The target is a nuclear transport factor 2 family protein from Microbacteriaceae, and the binder is a nanobody; residues in both are numbered sequentially along the chains shown.

Target sequence: MSNVDIVRAHYDASARGDLPGMVADFAPDIVWTECAGFPTAGTYIGPDAVIDGVFGPTAAEWDGFGVAIDQLVVDGDTVVGVGRYTATHRGTGKALDARTVHVWTVRDGRIAAFEQVADSRIAALAATP
Starting nanobody: EVQLQESGGGLVQAGGSLRLSCAASGSIAGYPFAGWYRQAPGKQREVVAVISRKGTAIYVDSVKGRFTISRDNAKNTVYLQMNSLKPEDTAVYYCNVKRSFGPSDAEWGKGTLVTVSS

Structure prediction before any mutation:
């Protein structure tokens, strides 16, 4: 299974709400970084921390949270996904539509790291009454 | 290896509520995931809700705001509270637990039927 296939499998699992599938290929010591300005901003170590600090809170805060990836670019261990986030904020009712870039590191057939870069001002405005 | 037994299914009118229980024969505290899935006639089994061992829950969009999954690790039980039921929620509901984050190793219950009439 190629590095891009591993990342694509994560996105496919996310699209169908398959939480076990989303983390199936995570390294035990995965380093997951959410960009400054997102509600989940910070660095999370290991699959449990990502589930409890990122995936859960995101689903609770945003209705219909979706990631649409337009392009995947591969260079060795690095897979870059370029796309958009879409959602409705549950507290404000405002729409999120923000450009995002995901930087994945895949080593030994497992996802070792993730870094989100996104238009966090758009997300902050959607979350503000 | 734990064995799972669902209960609480039945016939209910649209708009009604049901609470499903999934009792495990042994400890579920070490399982990374517990979940509820459903299978309508002629369709594939689909995820409804998944909960981590620390209580973080994720739902498919069609049930968000209406269903609540919970797990009681001390009682080795997983619950699904279903409110504002719709005819589209009619299905056999299955619970499971997964043993690890790696290659899939899930234990499944036998299922409980939920029928929602108009």
């Amino acid at each position: 299974m190629s590095n891009v296939d591993i990342v694509r499998a994560h996105y496919d699992a996310s699209a169908r709400g398959d939480l076990p599938g989303m983390v199936a290929d995570f390294a035990p010591d995965i380093v997951w970084t959410e960009c400054a300005g997102f509600p989940t901003a910070g660095t999370y170590i290991g699959p449990d921390a990502v589930i409890d600090g990122v995936f859960g809170p995101t689903a609770a805060e945003w209705d219909g949270f979706g990631v649409a990836i337009d392009q995947l670019v591969v260079d060795g261990d690095t897979v870059v996904g370029v796309g958009r986030y879409t959602a409705t904020h549950r507290g404000t009712g405002k729409a999120l539509d923000a450009r995002t870039v995901h930087v994945w590191t895949v080593r030994d057939g497992r996802i070792a790291a993730f870094e989100q870069v996104a238009d966090s001002r758009i997300a902050a405005l959607a979350a503000t009454p | 290896e734990v064995q799972l037994q669902e209960s609480g299914g039945g016939l209910v009118q649209a708009g009604g509520s049901l609470r499903l229980s999934c009792a495990a024969s042994g400890s579920i505290a070490g399982y990374p995931f517990a979940g509820w899935y459903r299978q309508a006639p002629g369709k594939q089994r689909e995820v409804v809700a998944v909960i981590s061992r620390k209580g973080t829950a994720i739902y498919v969009d069609s049930v968000k705001g209406r269903f609540t999954i919970s797990r009681d690790n001390a009682k080795n039980t997983v619950y699904l509270q279903m409110n504002s039921l719709k005819p589209e929620d009619t299905a056999v509901y299955y619970c499971n637990v997964k043993r690890s984050f790696g290659p899939s190793d899930a234990e499944w219950g036998k299922g409980t039927l939920v029928t929602v009439s108009s």

Every structure described here, and every effect on binding, was computed by a structure prediction model, and none was measured.

The first mutant carried S52D, in CDR2. In the starting design, S52 hydrogen-bonded to the target's D52. The mutation is computed to be strongly unfavorable, and the working design stayed as it was. The model could not place the new side chain with confidence, so its contacts cannot be read. A likely reason is charge: the mutation sets a second acid beside the target's own.

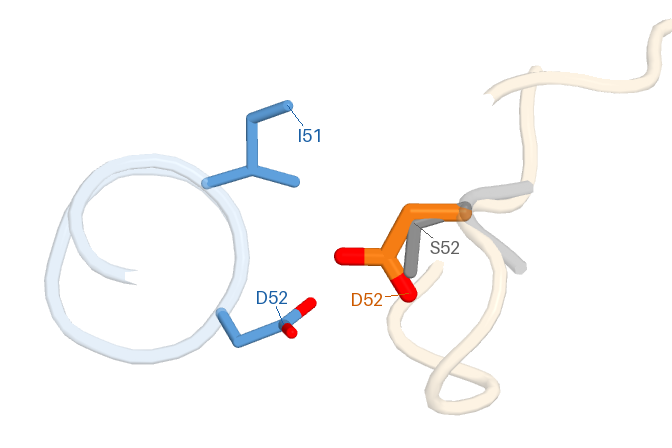
Close-up of S52D laid onto the earlier design's pose, with the old side chain in gray, the new one in orange and the target's I51 and D52 in blue. Throughout, dashed lines are the polar contacts of just the one model drawn; only those that persist from model to model count as bonds in the text.

The same serine was next changed by S52T, which keeps the hydroxyl and adds a methyl group. Predicted affinity fell sharply, and the mutation was dropped. Again no reliable placement emerged. Since threonine can still hydrogen-bond, the extra bulk may be what this spot does not tolerate.

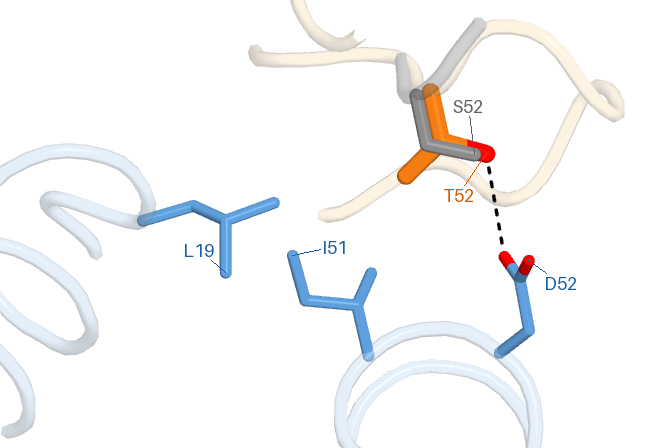
Close-up of S52T with the target's L19, I51 and D52.

The third mutant combined F33L in CDR1 with F101I in CDR3. F33 had packed against the target's L19, P20, V23 and I51, and F101 against V23, P47 and D48. The double mutant is a poorer predicted binder, by a clear margin, and was not kept. The modelled nanobody shifted on the target: L33 kept only I51, I101 moved to P28, and K98 lost its contact with P20, while the binder's P32 gained one with D48. Losing two aromatic rings probably cost packing, though the pair cannot say which loss mattered more.

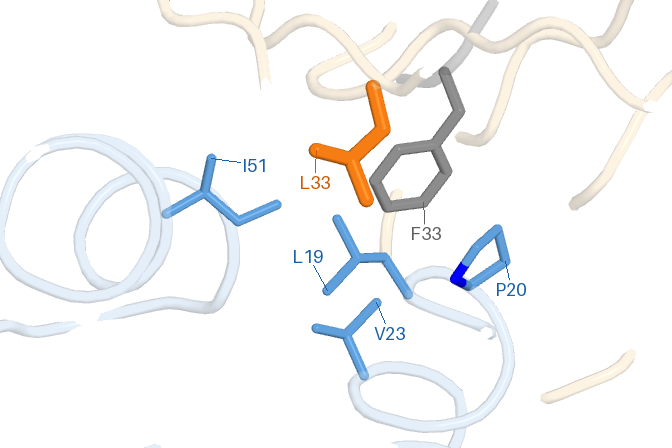
Close-up of F33L with the target's L19, P20, V23 and I51.

R53M followed, in CDR2, where R53 formed a salt bridge with the target's D48. The mutation is predicted to destabilize the complex severely, and R53 stayed. The methionine had no dependable position in the model. It is long but uncharged, so it cannot replace the salt bridge, which is the probable reason for the loss.

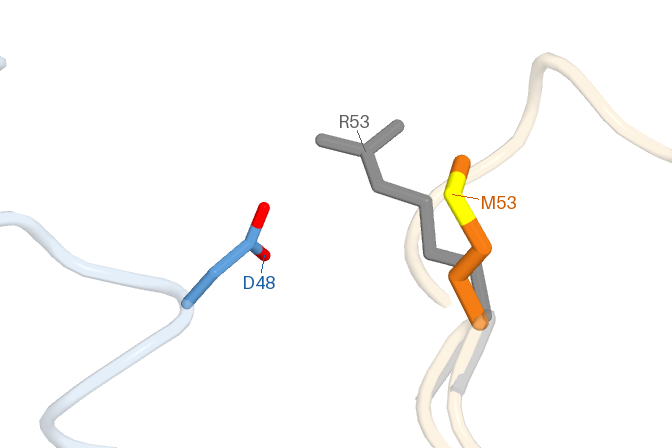
Close-up of R53M laid onto the earlier design's pose, with the target's D48.

T56R came next, also in CDR2. T56 packed against the target's I51 and D52 and hydrogen-bonded to D52. With arginine there, the modelled interaction became far weaker, and the mutation was rejected. The pose was too uncertain to show what the arginine touched. A positive charge near D52 might have been expected to help, so the side chain's size is the likelier problem.

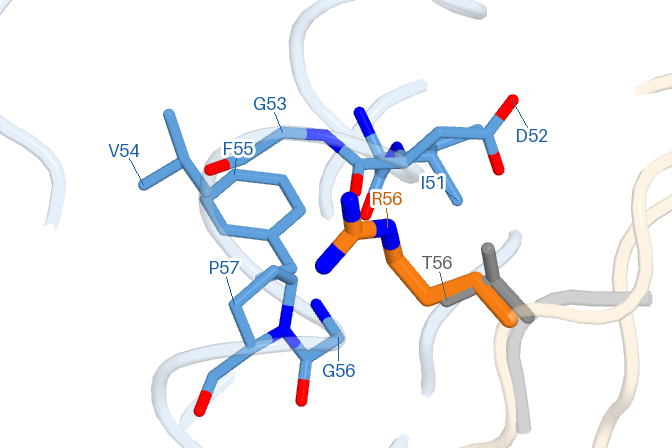
Close-up of T56R laid onto the earlier design's pose, with target residues I51 to P57.

Another mutant paired R53G with A57T, both in CDR2. R53 held the salt bridge to D48, whereas A57 had no steady contact with the target. The pair is computed to be highly unfavorable, and neither mutation was carried forward. Neither new residue was placed with confidence. Glycine has no side chain with which to reach D48, which may account for much of the drop, but the contribution of A57T cannot be separated.

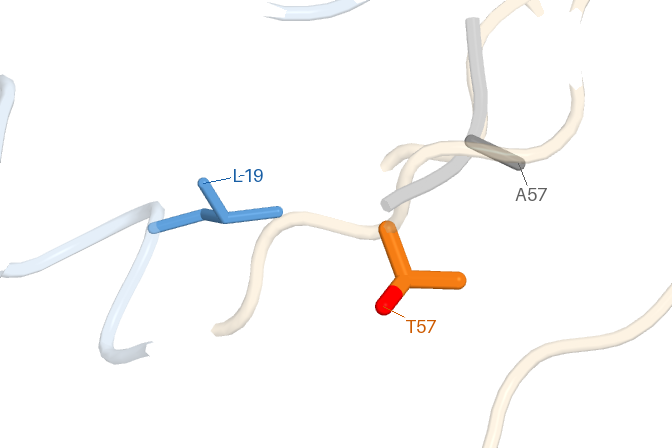
Close-up of A57T with the target's L19.

F101L then tested CDR3 alone, at the phenylalanine packed against the target's V23, P47 and D48. This was a much poorer predicted binder, and F101 was retained. The model gave no trustworthy view of the leucine's contacts. Leucine is still hydrophobic, so the loss suggests that the site relies on the breadth of an aromatic ring.

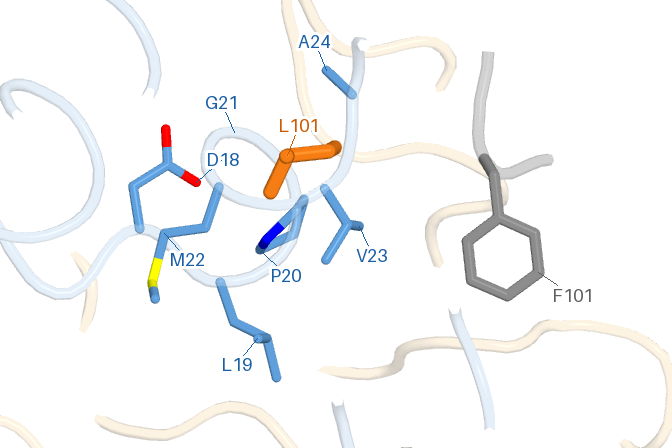
Close-up of F101L laid onto the earlier design's pose, with target residues D18 to A24.

V50D and S52F were introduced together in CDR2. V50 packed against the target's L19 and P20, and S52 hydrogen-bonded to D52. Predicted affinity fell plainly, and the working design was again unchanged. Neither new side chain settled into a reliable position. An acid facing L19 and P20 and a bulky ring replacing a small polar group both look ill-suited, but the two effects cannot be told apart.

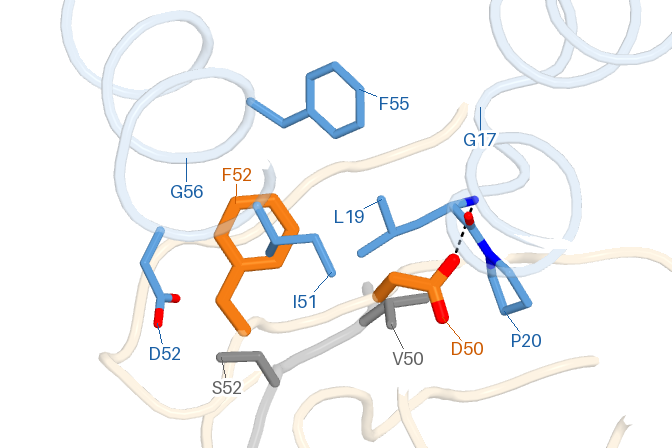
Close-up of V50D and S52F with the target's G17, L19, P20, I51, D52, F55 and G56.

At position 56, T56K replaced the threonine that packed against I51 and D52 and hydrogen-bonded to D52. The mutation is predicted to destabilize the complex by a large amount, so T56 remained. No confident contacts were modelled for the lysine. As with arginine here, positive charge did not make up for the loss of a compact side chain.

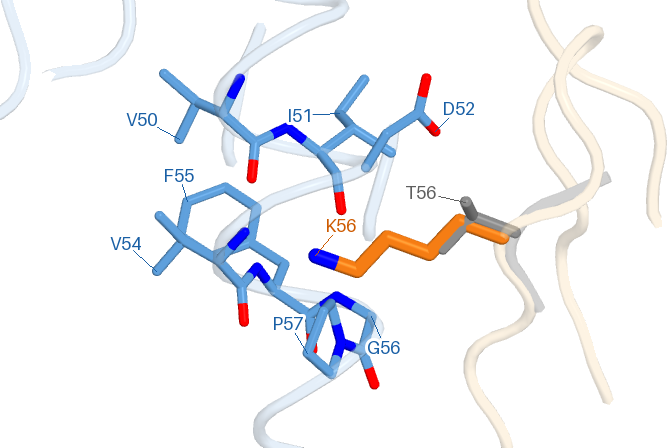
Close-up of T56K laid onto the earlier design's pose, with the target's V50 to D52 and V54 to P57.

R53A cut the salt-bridging arginine back to a methyl group. The modelled interaction weakened greatly, and the mutation was discarded. The new interface could not be resolved with any certainty. Alanine cannot pair with the target's D48, so the missing charge is again the simplest explanation.

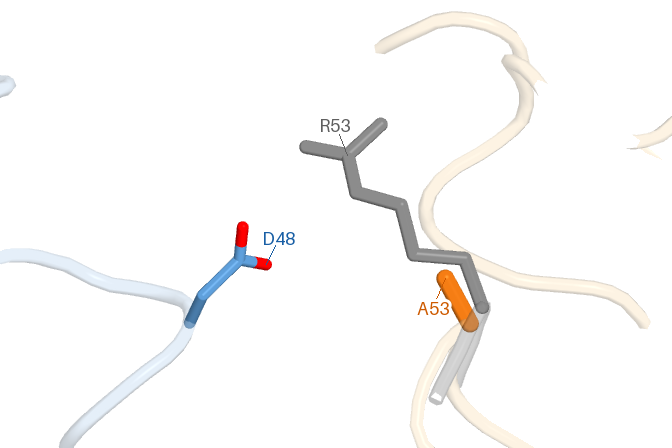
Close-up of R53A laid onto the earlier design's pose, with the target's D48.

In I58P, the mutated residue was a CDR2 isoleucine that packed against the target's L19, F55 and G56. The mutant was computed to be a far poorer binder, and I58 was kept. The proline's surroundings were not confidently modelled. Proline is less bulky than isoleucine and restricts the backbone, and either property could have disturbed this greasy contact.

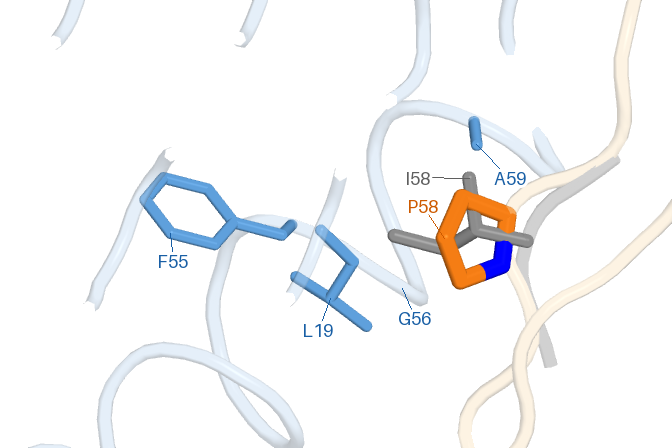
Close-up of I58P laid onto the earlier design's pose, with the target's L19, F55, G56 and A59.

The next mutant joined F33L in CDR1 to K98Q in CDR3. F33 packed against L19, P20, V23 and I51, and K98 against P20. Together they are computed to be favorable, by a clear margin, and both entered the working design. L33 and Q98 each packed against P20, while T56 lost its contact with I51. On contacts alone the interface looks no richer, so they do not explain the gain, nor can it be assigned to either mutation.

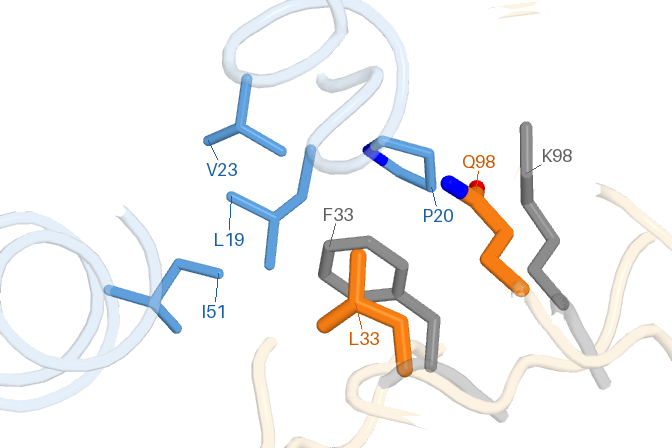
Close-up of F33L and K98Q with the target's L19, P20, V23 and I51.

On this new background, K54R in CDR2 was combined with F101L in CDR3. K54 packed against the target's D52, and F101 now touched V23, P47 and I51. The pair proved strongly unfavorable by prediction, and neither mutation was adopted. R54 kept its packing and added a salt bridge to D52, and the binder's Y37 gained a contact with P20, but L101 moved to A27 and P28. Loss of the aromatic ring probably outweighed the new salt bridge, although K54R was never tested alone.

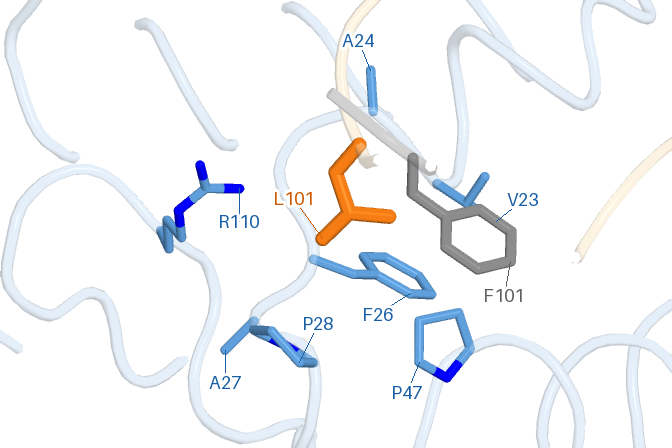
Close-up of F101L with the target's V23, A24, F26, A27, P28, P47 and R110.

F101H and P103I, both in CDR3, were tried together. F101 packed against V23, P47 and I51, and P103 made only a marginal contact with A24. Predicted affinity dropped steeply, and both original residues stayed. Neither replacement had a dependable pose. Histidine is aromatic but more polar than phenylalanine, which may suit this largely hydrophobic site poorly; the share due to P103I is unknown.

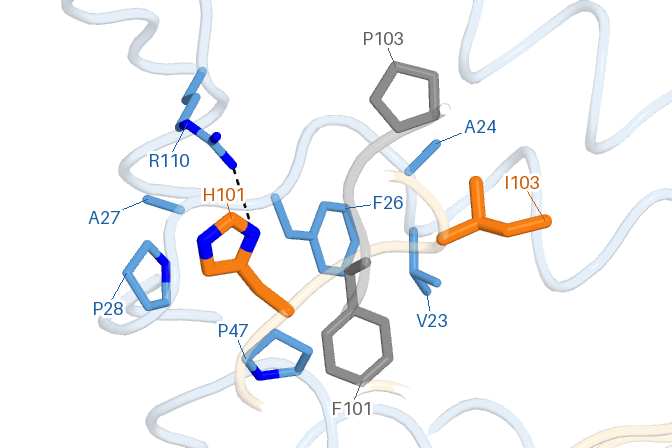
Close-up of F101H and P103I with the target's V23, A24, F26, A27, P28, P47 and R110.

Y31F removed a hydroxyl group from a CDR1 residue that had no steady contact with the target. The mutant is a better predicted binder, by a clear step, and F31 joined the working design. The phenylalanine made no steady target contact either, so the modelled interface offers no direct reason for the improvement.

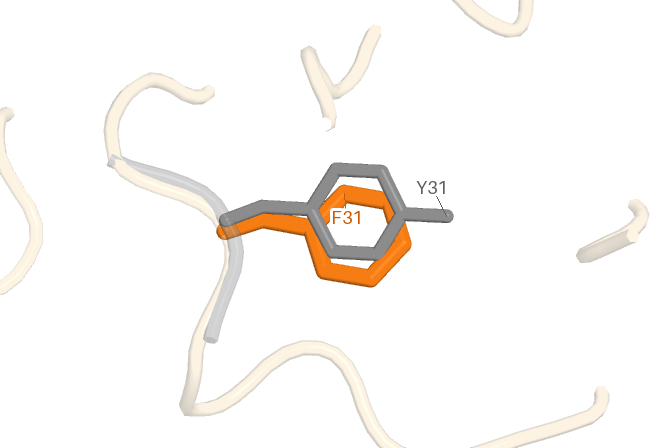
Close-up of Y31F, with no target residue close enough to be drawn.

G102S changed a CDR3 glycine that only grazed the target's A24. The mutation is predicted to stabilize the complex by a large amount, and it was carried forward. S102 itself had no steady target contact, but its neighbor P103 now packed against A24, while Q98 lost P20. Serine usually leaves a loop less flexible than glycine does, which may have helped to position P103.

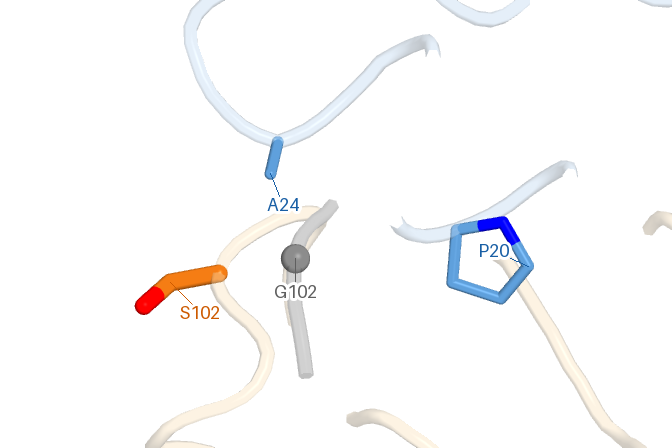
Close-up of G102S with the target's P20 and A24.

The last mutant combined L33K in CDR1 with S52T in CDR2. L33 packed against P20, and S52 hydrogen-bonded to the target's D52. The modelled interaction became much weaker, and both mutations were rejected. Neither side chain was placed reliably. Lysine puts a charge where a hydrophobic residue met P20, and S52T had already scored badly alone, so the loss cannot be pinned on lysine.

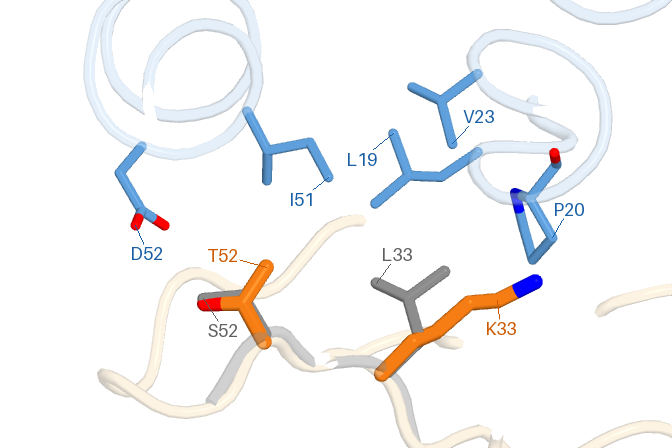
Close-up of L33K and S52T laid onto the earlier design's pose, with the target's L19, P20, V23, I51 and D52.

The best design overall was therefore the one carrying F33L + K98Q + Y31F + G102S, a far better predicted binder than the starting nanobody, with a confidently modelled interface.

Final nanobody: EVQLQESGGGLVQAGGSLRLSCAASGSIAGFPLAGWYRQAPGKQREVVAVISRKGTAIYVDSVKGRFTISRDNAKNTVYLQMNSLKPEDTAVYYCNVQRSFSPSDAEWGKGTLVTVSS

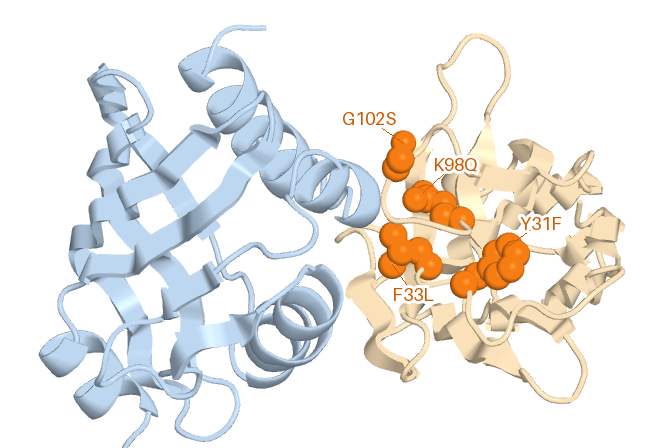
The whole final complex, with the target in pale blue, the binder in pale orange and the side chains that differ from the start as orange spheres.

For this target, the predictions favor a CDR2 that pairs specific polar contacts with hydrophobic packing. Position 53 calls for arginine, which forms a salt bridge with D48; methionine and alanine each failed there, as did glycine alongside A57T. Position 52 favors a small serine bonded to D52, and acidic or larger replacements are best avoided. Position 56 favors compact threonine over long basic side chains, despite the nearby acid. V50 and I58 supply hydrophobic packing against L19, joined by P20 and F55 respectively. Proline is a poor choice at 58, while the case against aspartate at 50 rests on a double mutant.

In CDR3, F101 packs against P47, D48 and I51 in the final model. Leucine failed there alone, and isoleucine and histidine did so only in combinations, so phenylalanine is the safest choice. Serine at 102 is favored, with P103 resting on A24. At position 33, leucine is acceptable and may be preferable to phenylalanine, but its gain came together with K98Q; lysine there is doubtful. Phenylalanine at 31 is also favored, a reminder that a residue without target contacts can still change the prediction.